The target is a PPC domain-containing protein from a Marinimicrobia bacterium: MKPKQIESLISIGKMNYKINGTTVLLSLEPNELINKTIQSIFVKEKLNFGWISGLGAVKNIELGYYDLESKTYIKKIFKDDYELLSFSGNVTFVKGDYFIHSHVVISDRKFNCFGGHLFDATISAAGEFKITLKNTKIMRKFSNEIGLNLWCDIK

The starting design is an 89-residue minibinder: GDEDEDEDEDEDARLMEFVAANARPLLNDDPKGRRQFYYIYFGLMQFIRARRAAGLGLAGLSDEEFKALYDELLAAARAEVAEDEREEQ

The predicted pose of the binder on its target:
Amino acid sequence: MKPKQIESLISIGKMNYKINGTTVLLSLEPNELINKTIQSIFVKEKLNFGWISGLGAVKNIELGYYDLESKTYIKKIFKDDYELLSFSGNVTFVKGDYFIHSHVVISDRKFNCFGGHLFDATISAAGEFKITLKNTKIMRKFSNEIGLNLWCDIK
Amino acid sequence: GDEDEDEDEDEDARLMEFVAANARPLLNDDPKGRRQFYYIYFGLMQFIRARRAAGLGLAGLSDEEFKALYDELLAAARAEVAEDEREEQ
């Protein structure tokens, strides 16, 4: 495939999201990463702040639990297919860059539930998300006491 | 069933992993590089969706084609960032 054919395909490719006023509806397809896709949309569309909720089916999920005493994440990768029962997150700014922060609840085939901070997850069958936008930048600043970038100067 | 369609879905996953791995260094502490990464990732998803819509996802891609795609995505991302910087001045 020649570079000009590649460029042409990129130019006609269509992501499945729609912005209506302050609401974005987003449909993700198999093998798309949740956090990376959402952040790429914010970059492309130059959005400021958004609160995100969603559901779907996922695989290769990396979860974290923040241990406040050590100031590090305990991490676990869930490789099998899971239901995405709940996705809750927001996009803010850290030092002028977009920063996605999300937590999820997933369930296995026996309906056991697991949850935590989401580093990212791959869509296995489908993912459906709603983003509520606000035309205001919310900044995060590093807290030495907590060891995380926290919201600051909400206006 | 169409076995070729299943192979194309696996190939798309491999392509996403290849591009993400090559673009991963852009996620360092350089804000310009991080912006380039997300433009690349957006363009990758456009490419994959366009191939699926055109029925081209039934054919495998060579390593050379993966590299050509990455080079095009990177060039486009660099152009987007340069335009963003001009608009900010």

The site includes a nonpolar patch at the target's N-terminus (M1, I6, L9, I10), a surface formed by target M15, Y17 and the helix around K36 to K44, and an acidic edge at target E29 and E32. Binder helix 2 touches all of these, with helices 1 and 3 adding contacts around it. Every structure and effect described here is predicted, and none rests on a binding measurement. Swaps are always in the binder, and each mutant is built on and compared with the running best, initially the starting design.

## Mutant 1: M45R, D84E

M45R in helix 2, with D84E in helix 3, is predicted to be strongly deleterious. Binder M45 originally lies against target M15, E32 and T37, while D84 forms a salt bridge with target K46. The mutant has no reliable docked arrangement. Forcing a charge against target M15 is a plausible cause, though the two swaps cannot be separated.

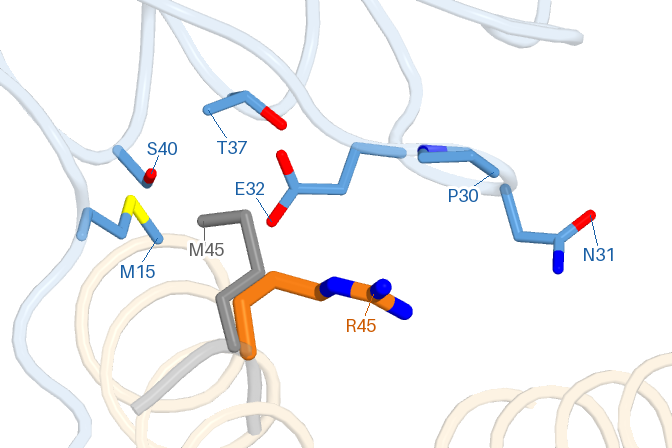
M45R near target M15, E32 and T37, with the old side chain gray, the new one orange and target residues blue. These views use one predicted model apiece and draw its polar contacts as dashes; some don't hold up in repeat predictions, and the text doesn't count them.

## Mutant 2: R34N, L69S

Pairing R34N in helix 2 with L69S in helix 3 is predicted to diminish binding. Binder N34 hydrogen-bonds to target D97 where arginine made a salt bridge, and the small, polar S69 gives up leucine's contact with target I6 and I10. Binder F47 also loses target M1 and I10, and E65 loses its hydrogen bond to the target backbone, suggesting a wider loosening at the N-terminal patch.

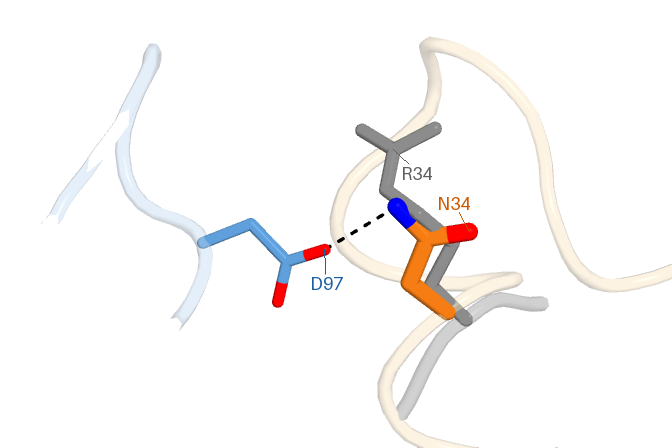
R34N beside target D97.

## Mutant 3: F47A, A50N, R52Y

The helix 2 swaps F47A, A50N and R52Y are predicted to diminish binding sharply. In the running best, binder F47 spans the N-terminal patch, A50 meets target L9, and R52 pairs with target E29. The mutant cannot be placed with confidence. It removes a large nonpolar ring, adds an amide beside a leucine and deletes a complementary charge, any of which could contribute.

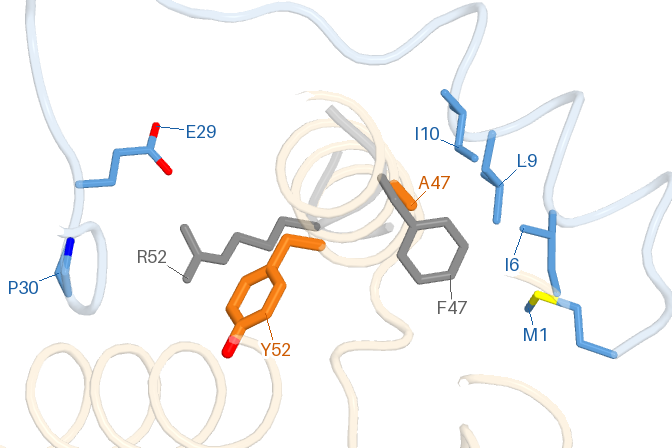
F47A and R52Y laid onto the earlier pose, with target M1, I6, L9, I10 and E29.

## Mutant 4: E9N, R49L

E9N in helix 1 plus R49L in helix 2 is predicted to be highly deleterious. Binder E9 has no stable target contact, whereas R49 lies against target M15, bridges to target E29 and E32, and hydrogen-bonds to the backbone of target S27. Leucine can make none of those polar interactions, so R49L is the likelier culprit, although the mutant's placement is too uncertain to inspect.

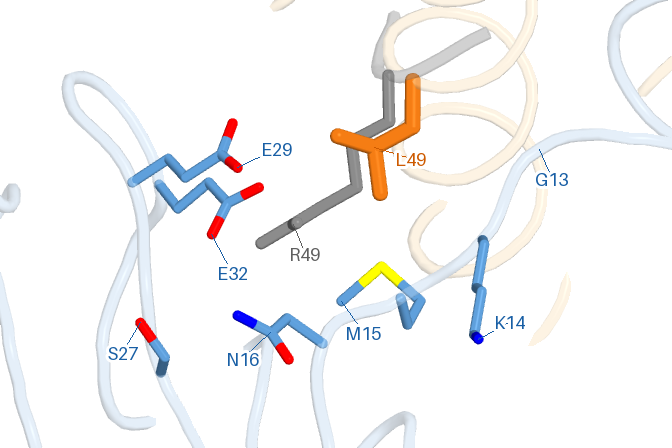
R49L overlaid on the earlier pose, near target M15, S27, E29 and E32.

## Mutant 5: R51M, A75R

R51M in helix 2 and A75R in helix 3 are together predicted to boost binding. Binder R51 touched target L9, and M51 instead rests against target M1. Position 75 makes no lasting contact either way. An uncharged, flexible side chain probably suits the nonpolar patch better, though A75R could act indirectly. Both swaps enter the running best.

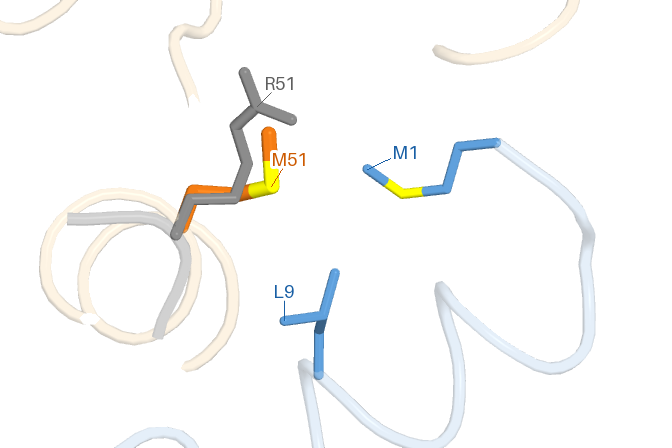
R51M with target M1 and L9.

## Mutant 6: F47E, L61Y

Combining F47E with the loop swap L61Y is predicted to be strongly deleterious. Binder E47 retains target I6 and I10 but loses target M1 and L9. Y61 gains hydrogen bonds to the backbone of target M1 and K2, where leucine only grazed M1, and binder Q46 moves its backbone bond from target G13 to M15. The cost of a carboxylate on a nonpolar surface likely outweighs the new bonds.

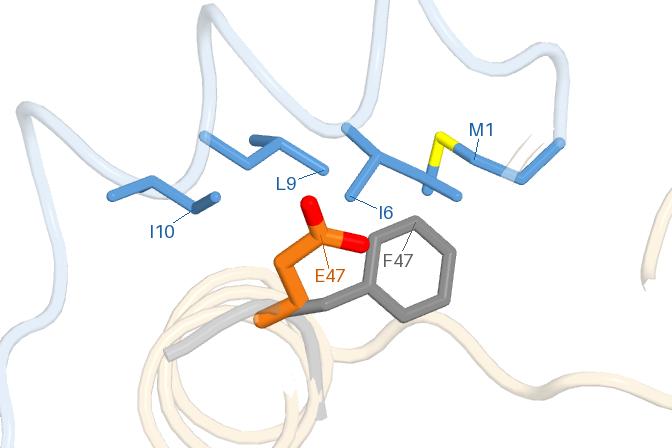
F47E facing target M1, I6, L9 and I10.

## Mutant 7: F37L, L73H

With F37L in helix 2 and L73H in helix 3, the mutant is predicted to diminish binding greatly. Beforehand, binder F37 lies along target K36 and L73 touches target I10; afterward there is no dependable pose. Leucine may cover the lysine's hydrocarbon stem less well than a flat ring does, or histidine may be too polar beside isoleucine.

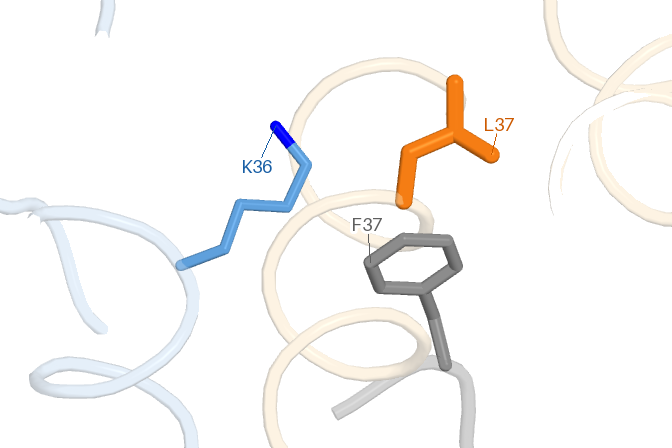
F37L next to target K36, placed on the earlier pose.

## Mutant 8: Y38Q, F42T, F47N

Making Y38Q, F42T and F47N together in helix 2 is predicted to be severely deleterious. Binder Y38 normally covers target K36, Q39, S40 and V43, F42 nestles among target M15, Y17, S40, I41 and K44, and F47 covers the N-terminal patch. No convincing complex emerges with smaller polar residues here. Lost aromatic packing is the natural explanation, but each ring's share is unknown.

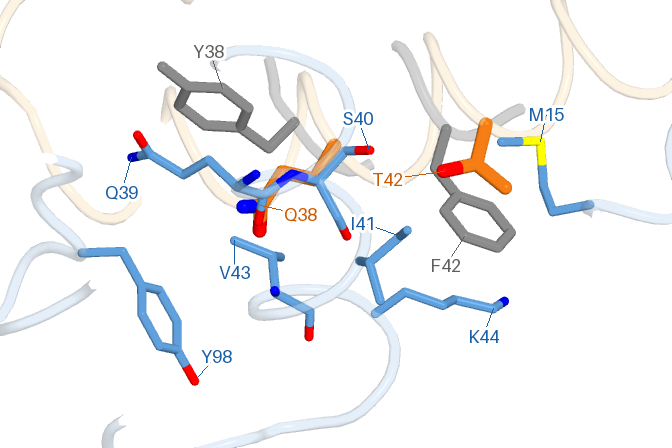
F42T and Y38Q on the earlier pose, with target M15, Q39, S40, I41, V43 and K44.

## Mutant 9: M45L, E72V

M45L with the helix 3 swap E72V is predicted to be beneficial. Binder M45 touches target M15 and E32 in the running best, and L45 keeps both while adding target T37. Binder E72 sat against target I6 and near the like-charged target E7, whereas V72 contacts target P3 and I6. Snugger packing and relief of repulsion may both help, and both swaps are carried forward.

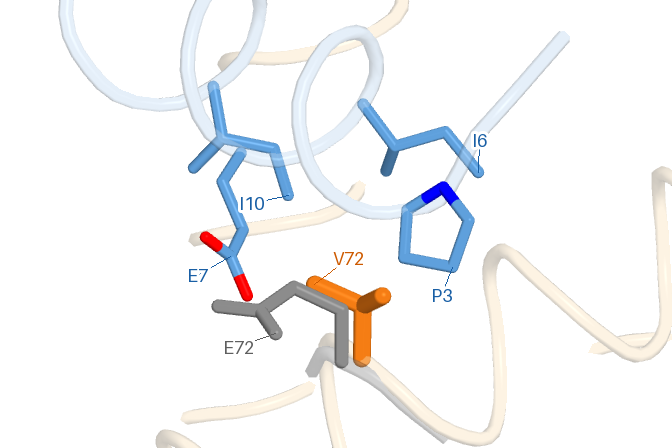
E72V among target P3, I6, E7 and I10.

## Mutant 10: F42D, L45M

F42D, together with the reversion L45M, is predicted to diminish binding substantially. Binder D42 trades phenylalanine's broad packing for a salt bridge to target K44, while binder E80 loses its own bridge to that lysine. Binder M45 reaches only target M15. A charge pair appears to be a poor replacement for the ring, although the reversion may add to the loss.

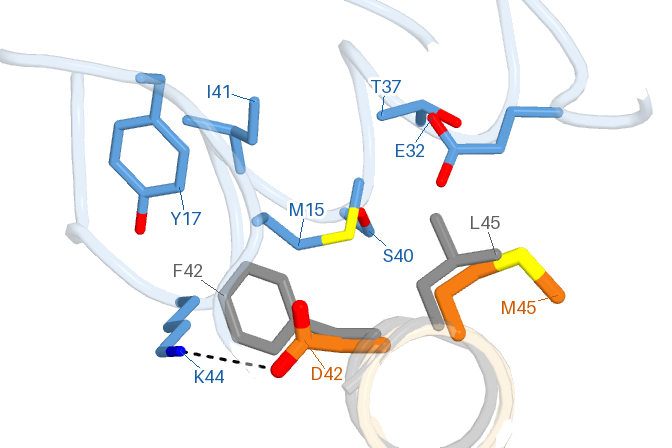
F42D and L45M with target M15, Y17, T37, I41 and K44.

## Mutant 11: Q46E, A50V

The helix 2 pair Q46E and A50V is predicted to be strongly deleterious. Binder Q46 touches target I10 and G13 and hydrogen-bonds to the latter's backbone, while A50 sits against target L9. The mutant's binding mode is unresolved. Glutamate cannot donate a hydrogen bond to a backbone carbonyl as glutamine can, and valine is bulkier and less helix-friendly than alanine, so either could be responsible.

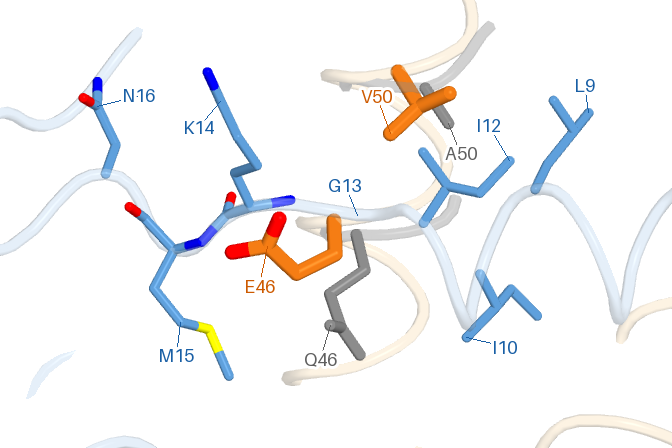
Q46E and A50V near target L9, I10, I12 and G13.

## Mutant 12: A50Q, M51R

A50Q plus the reversion M51R is predicted to diminish binding. Binder Q50 extends beyond target L9 to I12 and G13, but R51 only brushes target M1 and L9, losing methionine's firmer contact with M1. The result fits the preference for methionine suggested by mutant 5, though glutamine could carry its own cost despite touching more of the target.

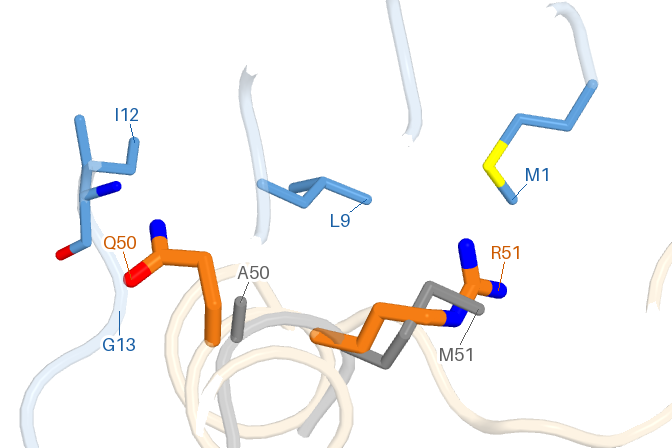
A50Q and M51R alongside target M1, L9, I12 and G13.

## Mutant 13: R52I, E65R

R52I in helix 2 and E65R in helix 3 are predicted to be highly deleterious as a pair. Binder R52 had a salt bridge to target E29, and E65 a hydrogen bond to the backbone of target M1. No trustworthy pose remains. Isoleucine cannot pair with an acid, and arginine's side chain cannot stand in as a hydrogen-bond acceptor, so both interactions are probably at risk.

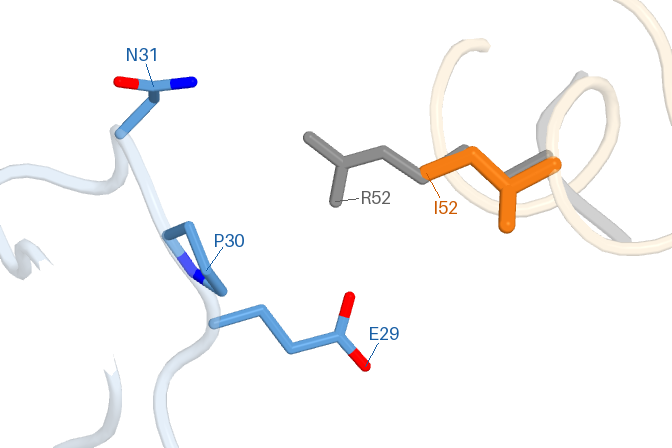
R52I superimposed on the earlier pose, by target E29, P30 and N31.

## Mutant 14: G43Y, E65D, L69V

G43Y in helix 2, with E65D and L69V in helix 3, is predicted to boost binding. Binder G43 hardly reached target I10, but Y43 lies against both target I10 and K44. D65 keeps the bond to the backbone of target M1, and V69 settles on target I6, which L69 only skimmed in the running best.

Elsewhere, binder Q46 shifts its backbone bond from target G13 to I10, while binder M51 and L61 pick up target L9 and M1, respectively. Tyrosine plausibly fills a gap and steadies the helix relative to glycine, but its effect is not isolated. All three swaps join the running best.

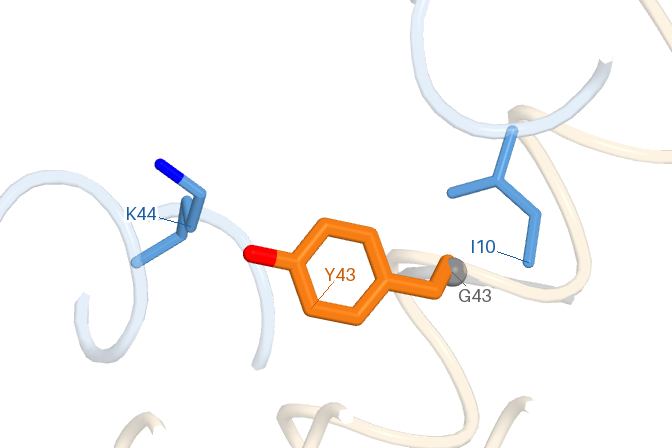
G43Y with target I10 and K44.

## Mutant 15: A50G, L73M

A50G with L73M is predicted to be neutral. Binder position 50 now only grazes target L9, I12 and G13, and position 73 loosens against target I10. Binder Y43 loses target K44, but Y41 regains packing against target L33, and Q46 returns its bond to target G13. These small shifts may cancel out, and the running best is unchanged.

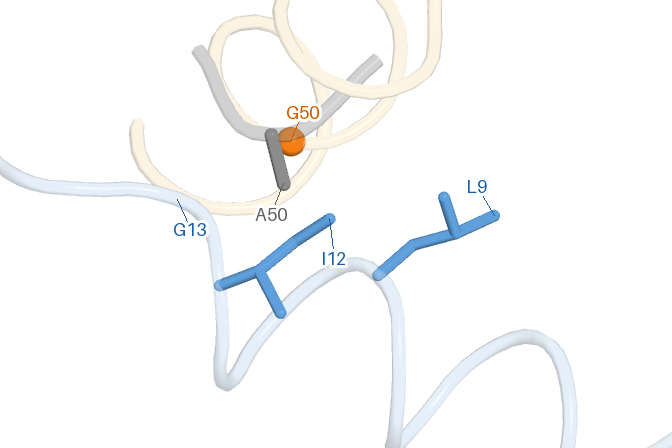
A50G near target L9, I12 and G13.

## Mutant 16: Y41M, L45F

Swapping in Y41M and L45F on helix 2 is predicted to be deleterious. Binder Y41 hydrogen-bonded to the backbone of target L33 and lay against target K36 and T37, whereas M41 merely brushes target S40. F45 keeps target T37 but loses target M15 and E32. New contacts, such as binder D12 with target N31, apparently fail to offset the missing hydroxyl and altered packing.

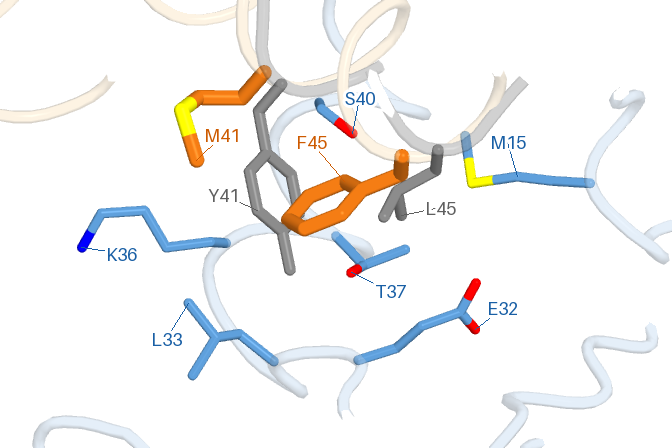
L45F and Y41M with target M15, E32, L33, K36, T37 and S40.

## The best design and what the target favors

The best overall is mutant 14, which carries G43Y, M45L, R51M, E65D, L69V, E72V and A75R and is predicted to bind far better than the starting design.

Its sequence is: GDEDEDEDEDEDARLMEFVAANARPLLNDDPKGRRQFYYIYFYLLQFIRAMRAAGLGLAGLSDEDFKAVYDVLLRAARAEVAEDEREEQ

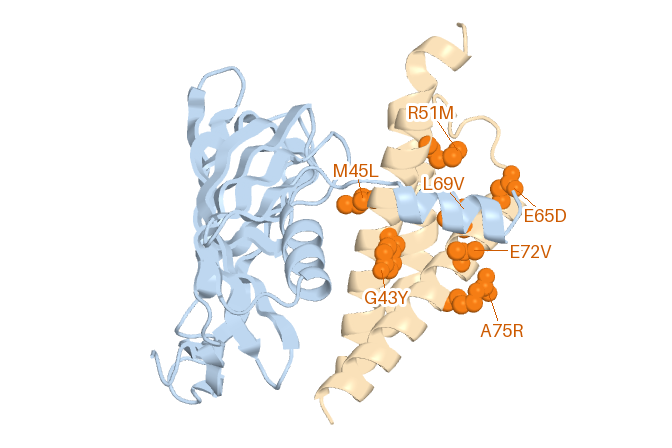
The whole final complex, with the target pale blue, the binder pale orange and side chains that differ from the start as orange spheres.

Because every mutant combines swaps, preferences at single positions are inferences. The predictions favor an aromatic core on binder helix 2: F37, Y38, Y41 and F42 along the target's K36 to K44 helix, F47 on the N-terminal patch, and Y43 reaching between the two. Leucine suits binder position 45, and position 50 does best when small. Around the N-terminal patch, they favor nonpolar binder residues such as M51, V69, V72 and L73.

The favored polar groups have specific partners. Binder R49 and R52 face the target's acidic edge, R34 pairs with target D97, and D84 with target K46. Binder Y41, Q46 and an acidic residue at 65 supply hydrogen bonds to the target backbone.

The predictions argue against removing those interactions, introducing charge at binder positions 42, 45 or 47, or replacing the central rings with small polar side chains, even when the mutant gains a salt bridge or hydrogen bond in return.